Side-chain swaps in a nanobody designed against a DUF2141 protein

The target was a DUF2141 domain-containing protein from Caulobacteraceae.

Target sequence: MLKTLSLAVAMTLSATGAAAAELTLEFPEVGGGGQVSIAVFDNGEGWLRRTRPVWAETRAVGAGPIRVTRDLPPGAYAVMAYHDRNANGRLDTLPVGLPTEAYGFSNNSRGLFGPPAWRQAAFQLTGSGARQLIRLR

Starting nanobody, numbered sequentially along the chain: QVQLAETGGGLVQPGGARTLSCAASESISSLDTIGWYRQAPGKPRELVAEIALFNYLRYGDSLKGRFTISRDNAANTVNLQMNNLAPEDTALYYCNAKRYKDRDATDYWGQGTQVTVSS

Computed backbone of the complex, before any changes:
Amino acid sequence: MLKTLSLAVAMTLSATGAAAAELTLEFPEVGGGGQVSIAVFDNGEGWLRRTRPVWAETRAVGAGPIRVTRDLPPGAYAVMAYHDRNANGRLDTLPVGLPTEAYGFSNNSRGLFGPPAWRQAAFQLTGSGARQLIRLR
Amino acid sequence: QVQLAETGGGLVQPGGARTLSCAASESISSLDTIGWYRQAPGKPRELVAEIALFNYLRYGDSLKGRFTISRDNAANTVNLQMNNLAPEDTALYYCNAKRYKDRDATDYWGQGTQVTVSS
């Protein structure tokens, strides 16, 4: 009975929209100026290699917490972010893997001497959406 | 359109050192990755070194810590320091940069600079 799909004008776009869910990232207590660089990955290889994120964004640090959203297909995701206090675009590790900038990862996960493994940082984005509150330290 | 230009190639003795430089027509901080690939005659092009997202450094497996990539923001260049060069390092060295959009990447390539290691 719904073969007519009375929304013929926007049928293709509505099907695309129905496959998306809202991911919200929040970075509380970011102060001191600079910017926050954010990358979201949907697979372990991209996570390991820092390549082909599904979403990358840089936001200036303002007066309050940073909140960003994006519509993405349901599935597994992981987030890495760092606070670049002087906006130089660098997140270097020392020879022993210690970071020089404040950073954070989804699930507030951490590795011993660097970023956590994919399975530690990954979370599910379901049809009802997902929210990740990530502390940069 | 990003244009990349390599300098620093040439003939070098075995065991020698050389620094390659890649200049970019746009700020290198606006590129998602930038680095070096090489291609020896009859071989596929392979990664040498790159600066990936979040300034993560990646090196090709065969280089064993002899090569170091670095960024010079004031000169707007990315440099490759090559040490203890051997004949197997003879290749055309290309600068490469990428911009990501979603899962796709746009690649930018330089013309390449030849490094030849022989006595």

All structures and outcomes reported here were computed, and none was tested experimentally.

1. The first candidate combined Tyr56→Lys in the nanobody's CDR2 with Arg103→Gly in CDR3. Tyr56 had rested against target Arg50, and Arg103 had formed a salt bridge with target Asp42. The result was probably a worse binder than the starting design, which remained the incumbent. No reliable pose emerged, so neither swap could be singled out as the cause.

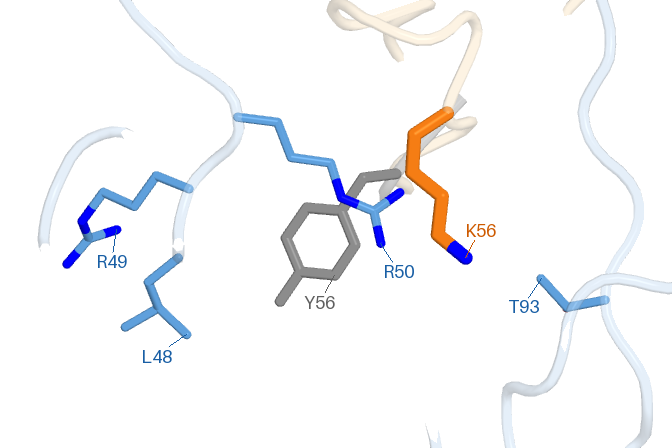
Tyr56→Lys near target Leu48, Arg49 and Arg50, with the old side chain gray, the new one orange and target residues blue. Each close-up shows one of several predicted models, with close polar atoms joined by dashes; only those that persist from model to model count as bonds in the text.

2. Leu53→Asp and Asn55→Gln both altered CDR2, where Leu53 had packed against target Arg50 and Pro53, and Asn55 against target Arg90. The pair amounted to a downgrade in predicted binding and was discarded. The model could not place the candidate with confidence. Aspartate may have been a poor substitute for leucine's nonpolar surface, even beside an arginine.

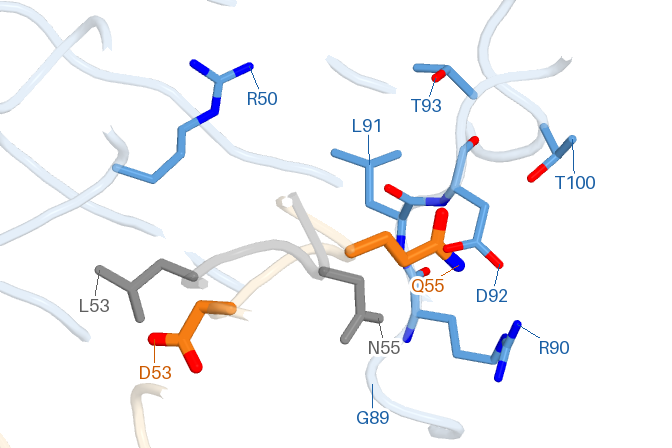
Leu53→Asp and Asn55→Gln, overlaid on the incumbent's pose, near target Arg50, Arg90 and Leu91.

3. Phe54→Ile in CDR2 came with Asp104→Arg in CDR3. Phe54 had lain against a largely hydrophobic target patch of Ala39, Met80, Ala81, Tyr82 and Leu91, while Asp104 had only grazed target Arg52. The expected effect on affinity was detrimental, and the incumbent stood. The pose was uncertain. Isoleucine may have covered the patch poorly, or the new arginine may have been repelled by target Arg52.

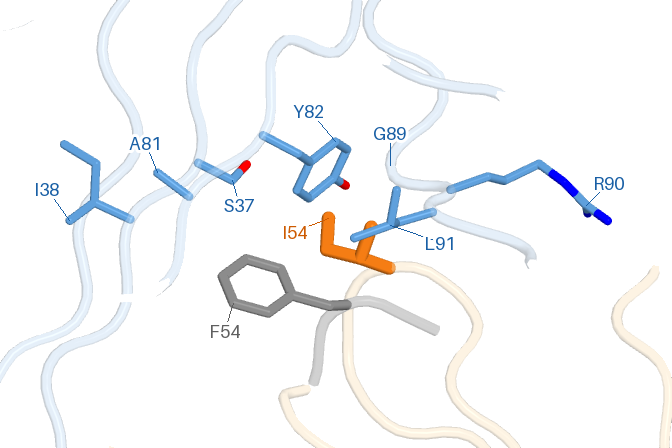
Phe54→Ile, overlaid on the incumbent's pose, near target Ala81, Tyr82 and Leu91.

4. Arg58→Asn in CDR2 was paired with Arg103→Gly. Arg58 had sat close to the like charge of target Arg49, and Arg103 had paired with target Asp42. This was probably a far better binder, and it became the incumbent. Asn58 packed against target Arg49 and hydrogen-bonded to its backbone, Gly103 brushed target Pro53 and Val54, and the nanobody's Leu53 gained a backbone-to-backbone hydrogen bond with target Arg50. Relief of repulsion plausibly let CDR2 settle, although the two swaps were not separated. The Asp42 salt bridge appeared dispensable.

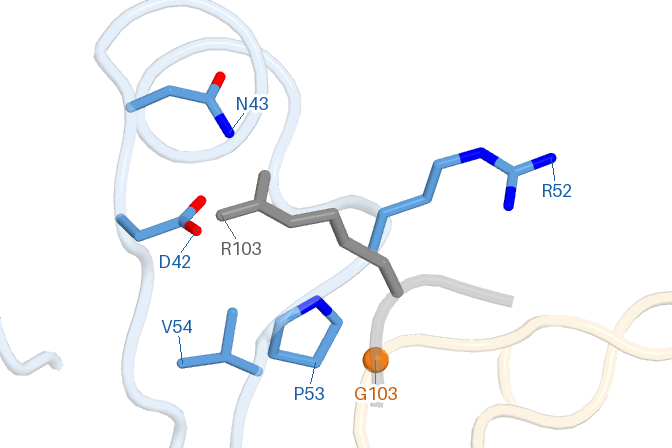
Arg103→Gly near target Asp42, Pro53 and Val54.

5. Glu50→Ser in CDR2 accompanied Ala105→Gln in CDR3. The old residues had made only marginal contact, with target Thr51 and Arg52 respectively. The swaps were a large downgrade in modelled binding and were dropped. Ser50 had no stable partner, Gln105 still only skimmed target Arg52, and the nanobody's Phe54 picked up packing with target Ala81. These contacts did not explain the loss, though removing an acid near an arginine-rich surface may have mattered.

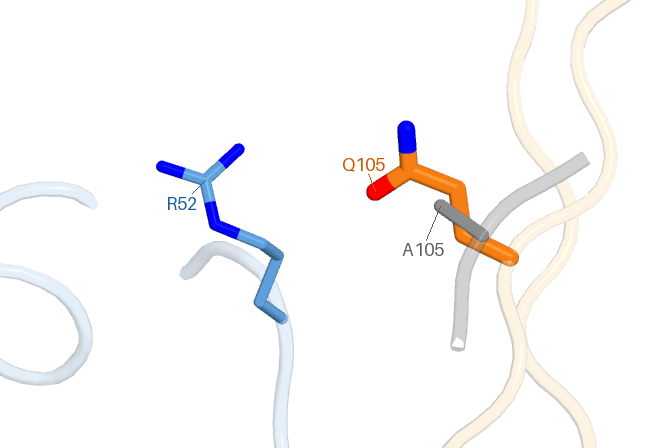
Ala105→Gln beside target Arg52.

6. Asn55→Gly and Asn58→Arg replaced two CDR2 asparagines. In the incumbent, Asn55 had hydrogen-bonded to the backbone of target Leu91, and Asn58 to that of target Arg49, against which it also packed. The predicted effect on affinity was strongly detrimental, so neither was kept. No dependable pose was found. Arginine presumably revived the repulsion with target Arg49, while glycine offered no side chain for hydrogen bonding.

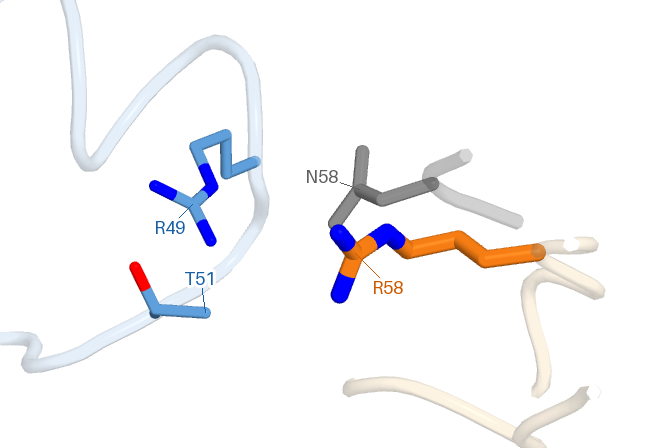
Asn58→Arg near target Arg49 and Thr51.

7. Lys98→Leu and Asp102→Leu removed two charges from CDR3. Lys98 had just reached target Arg52, and Asp102 had formed a salt bridge with target Arg70. The candidate was probably a worse binder and was set aside. Leu98 packed against target Arg52, which also gained a salt bridge from the nanobody's Asp107, but Leu102 made only glancing contact with target Val54 and Arg70. The gains apparently did not repay the lost charge pair.

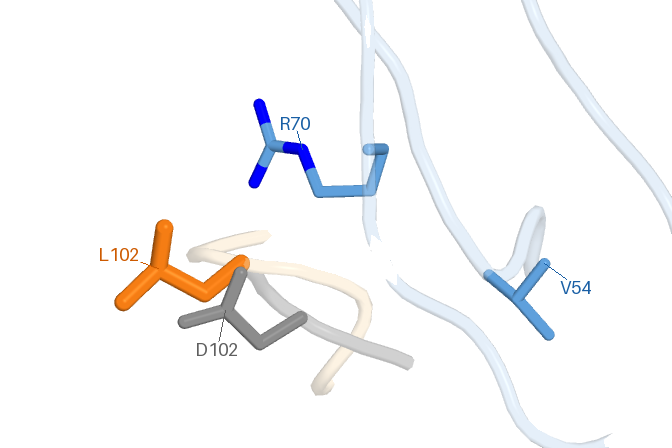
Asp102→Leu near target Val54 and Arg70.

8. Ser29→Thr in CDR1 was joined by Leu53→Arg. Ser29 had scarcely met target Asn88, whereas Leu53 had packed against target Arg50 and Pro53 and shared a backbone hydrogen bond with the former. Together they were a steep downgrade in predicted binding, leaving the incumbent in place. The complex could not be modelled confidently. The likelier cause was the long cationic side chain introduced at a nonpolar contact beside target Arg50.

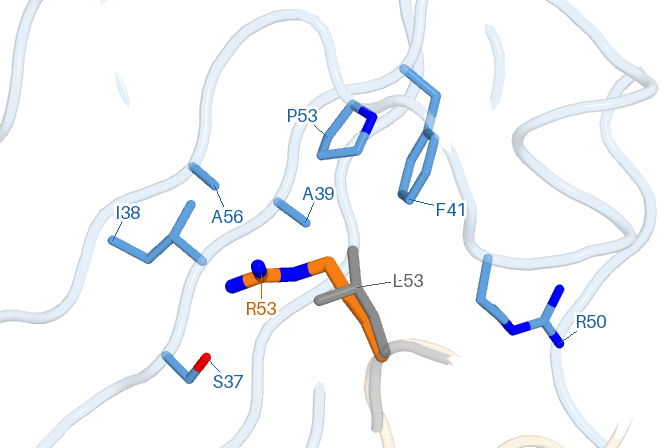
Leu53→Arg near target Phe41, Arg50 and Pro53.

9. Ile34→Leu in CDR1 was combined with Tyr56→Lys. Ile34 had no consistent target contact, and Tyr56 had leaned on target Arg49 and Arg50. The computed effect on affinity was beneficial, and this candidate became the incumbent. Leu34 likewise stayed off the target, while Lys56 packed against target Arg50 alone, leaving the gain unexplained by contacts. Since Tyr56→Lys had also featured in the first candidate, its value may have depended on context, such as removal of the nanobody's nearby Arg58.

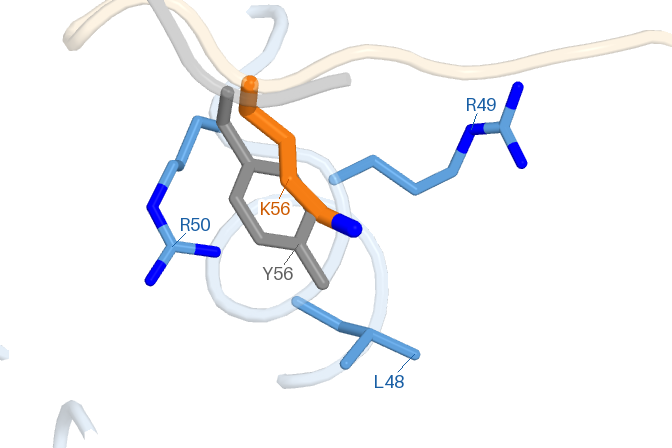
Tyr56→Lys beside target Leu48, Arg49 and Arg50.

10. Phe54→Trp and Gly103→Trp enlarged one residue each in CDR2 and CDR3. Phe54 had covered target Ala39, Met80, Ala81 and Tyr82, and Gly103 had lightly touched target Val54. The result was probably a far worse binder and was not retained. The pose changed: Trp103 hydrogen-bonded to target Ser37 and took over much of the hydrophobic patch, while Trp54 lay against target residues including Arg50, Met80, Leu91, Pro99 and Phe105. The original arrangement perhaps could not accommodate both bulky rings.

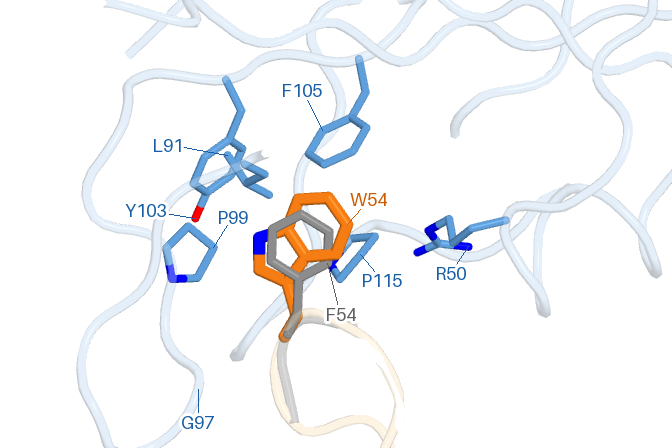
Phe54→Trp, with the old binder overlaid on the new pose, near target Arg50, Leu91, Pro99 and Phe105.

11. Asn55→Gly and Lys56→Arg changed adjacent CDR2 positions. Asn55 now only skirted target Gly89, Arg90 and Leu91, and Lys56 lay against target Arg50. The pair was a major downgrade in expected binding, and the incumbent was unchanged. Gly55 lost steady contact, while Arg56 packed against both target Arg49 and Arg50. Glycine may have loosened the loop, or arginine may have brought positive charge too close to the target's own.

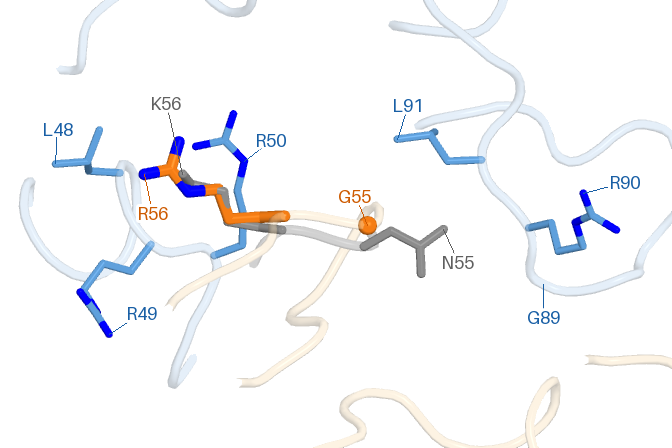
Lys56→Arg and Asn55→Gly near target Arg49, Arg50, Arg90 and Leu91.

12. Phe54→Pro came with Tyr100→Phe in CDR3. Phe54 had occupied the hydrophobic patch, while Tyr100 had packed against target Arg52 and Pro53 and hydrogen-bonded to the Arg52 backbone. The modelled effect on affinity was severely detrimental, and both were rejected. No convincing pose was obtained. Proline removed an aromatic ring and constrained the backbone, and phenylalanine lacked tyrosine's hydroxyl, so either could have contributed.

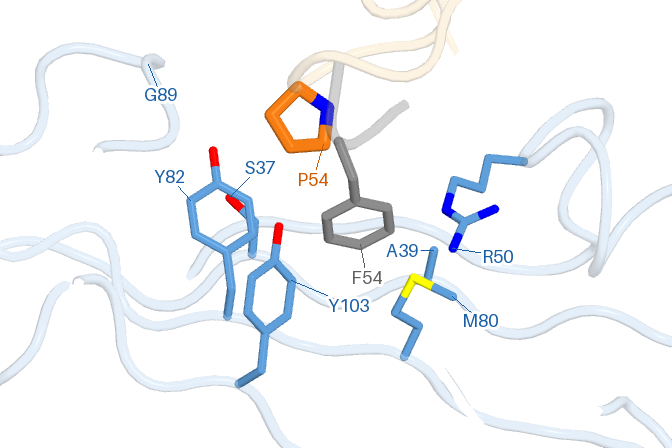
Phe54→Pro, overlaid on the incumbent's pose, near target Ala39, Met80 and Tyr82.

13. Asn55→Ile and Gly103→Trp replaced residues that had lightly touched the target, the first at its Gly89–Leu91 loop and the second at Val54. This was probably a much worse binder, so the incumbent stayed. Its placement was unresolved. Tryptophan may have crowded the target around Val54, and isoleucine may have suited the CDR2 turn less well than asparagine.

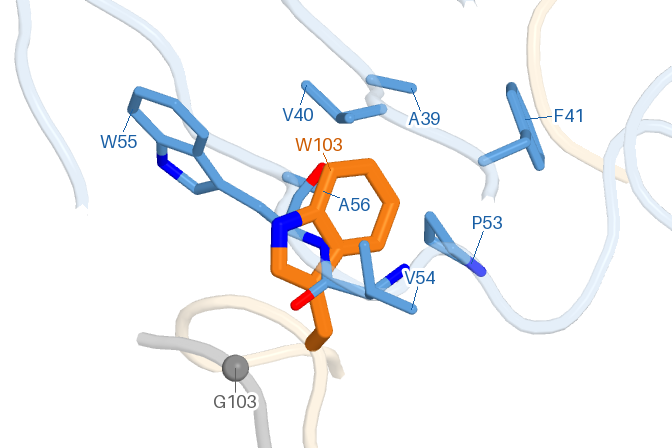
Gly103→Trp, overlaid on the incumbent's pose, near target Phe41, Pro53, Val54 and Trp55.

14. Phe54→Val and Asn55→Arg altered the CDR2 residues that had faced the target's hydrophobic patch and its Gly89–Leu91 loop. They represented a large downgrade in predicted binding and were not carried forward. The model found no trustworthy pose. Valine was probably too short to cover the patch, and arginine may have been unwelcome near target Arg90.

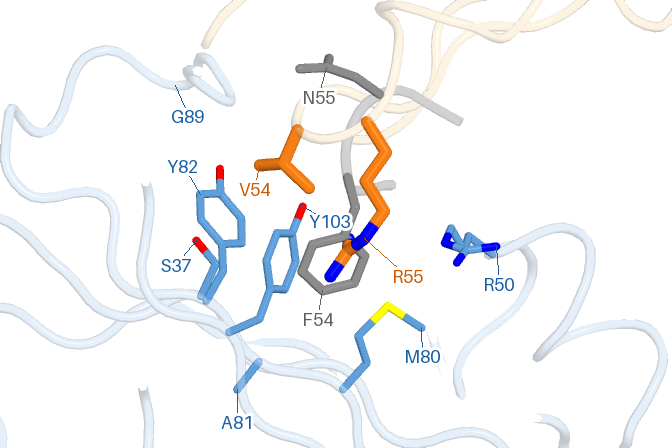
Phe54→Val and Asn55→Arg, overlaid on the incumbent's pose, near target Met80, Ala81, Tyr82 and Gly89.

15. Asn58→Tyr was paired with Gly103→Trp. Asn58 had held target Arg49 through packing and a hydrogen bond to its backbone, and Gly103 had grazed target Val54. The expected effect on affinity was strongly detrimental, and the incumbent was retained. The pose was again indeterminate. Tyrosine probably could not reproduce the short amide's hydrogen bond, but tryptophan at 103 had accompanied large losses twice before and may have sufficed.

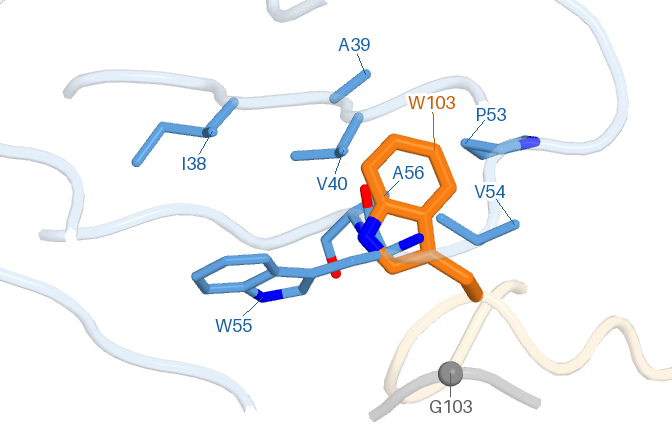
Gly103→Trp, overlaid on the incumbent's pose, near target Pro53, Val54, Trp55 and Ala56.

The best design overall was the ninth candidate, carrying Ile34→Leu, Tyr56→Lys, Arg58→Asn and Arg103→Gly. It was predicted to bind far better than the starting nanobody, with a confidently modelled interface.

Final sequence: QVQLAETGGGLVQPGGARTLSCAASESISSLDTLGWYRQAPGKPRELVAEIALFNKLNYGDSLKGRFTISRDNAANTVNLQMNNLAPEDTALYYCNAKRYKDGDATDYWGQGTQVTVSS

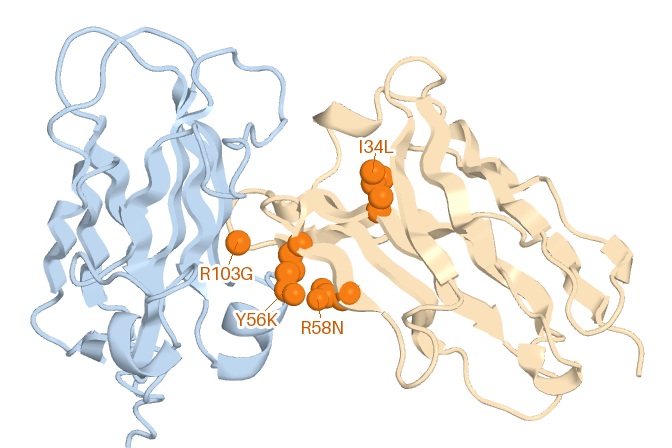
The whole final complex, with the target pale blue, the nanobody pale orange and side chains differing from the start as orange spheres.

The predictions favored a binder that engaged both the target's hydrophobic strand surface and its arginine-rich stretch from Arg49 to Pro53. On the strands, the nanobody's Phe54 covered target Ala39, Met80, Ala81 and Tyr82, and no candidate with a smaller or larger replacement did as well. The arginine-rich stretch suited nonpolar packing combined with hydrogen bonds to its backbone: from the nanobody, Leu53 engaged target Arg50, Tyr100 engaged target Arg52, both packed on target Pro53, and the small, neutral Asn58 engaged target Arg49. The nanobody's Ala52 and Lys56 added packing on target Arg50, while its acidic Glu50 and Asp102 formed salt bridges with target Arg49 and Arg70, respectively.

Because swaps always came in pairs, preferences at single positions remained inferences. With that caution, the predictions favored keeping those two acids, asparagine at nanobody position 55 and glycine at 103. They argued against either charge at 53, arginine at 55, 56 or 58, and tryptophan at 103.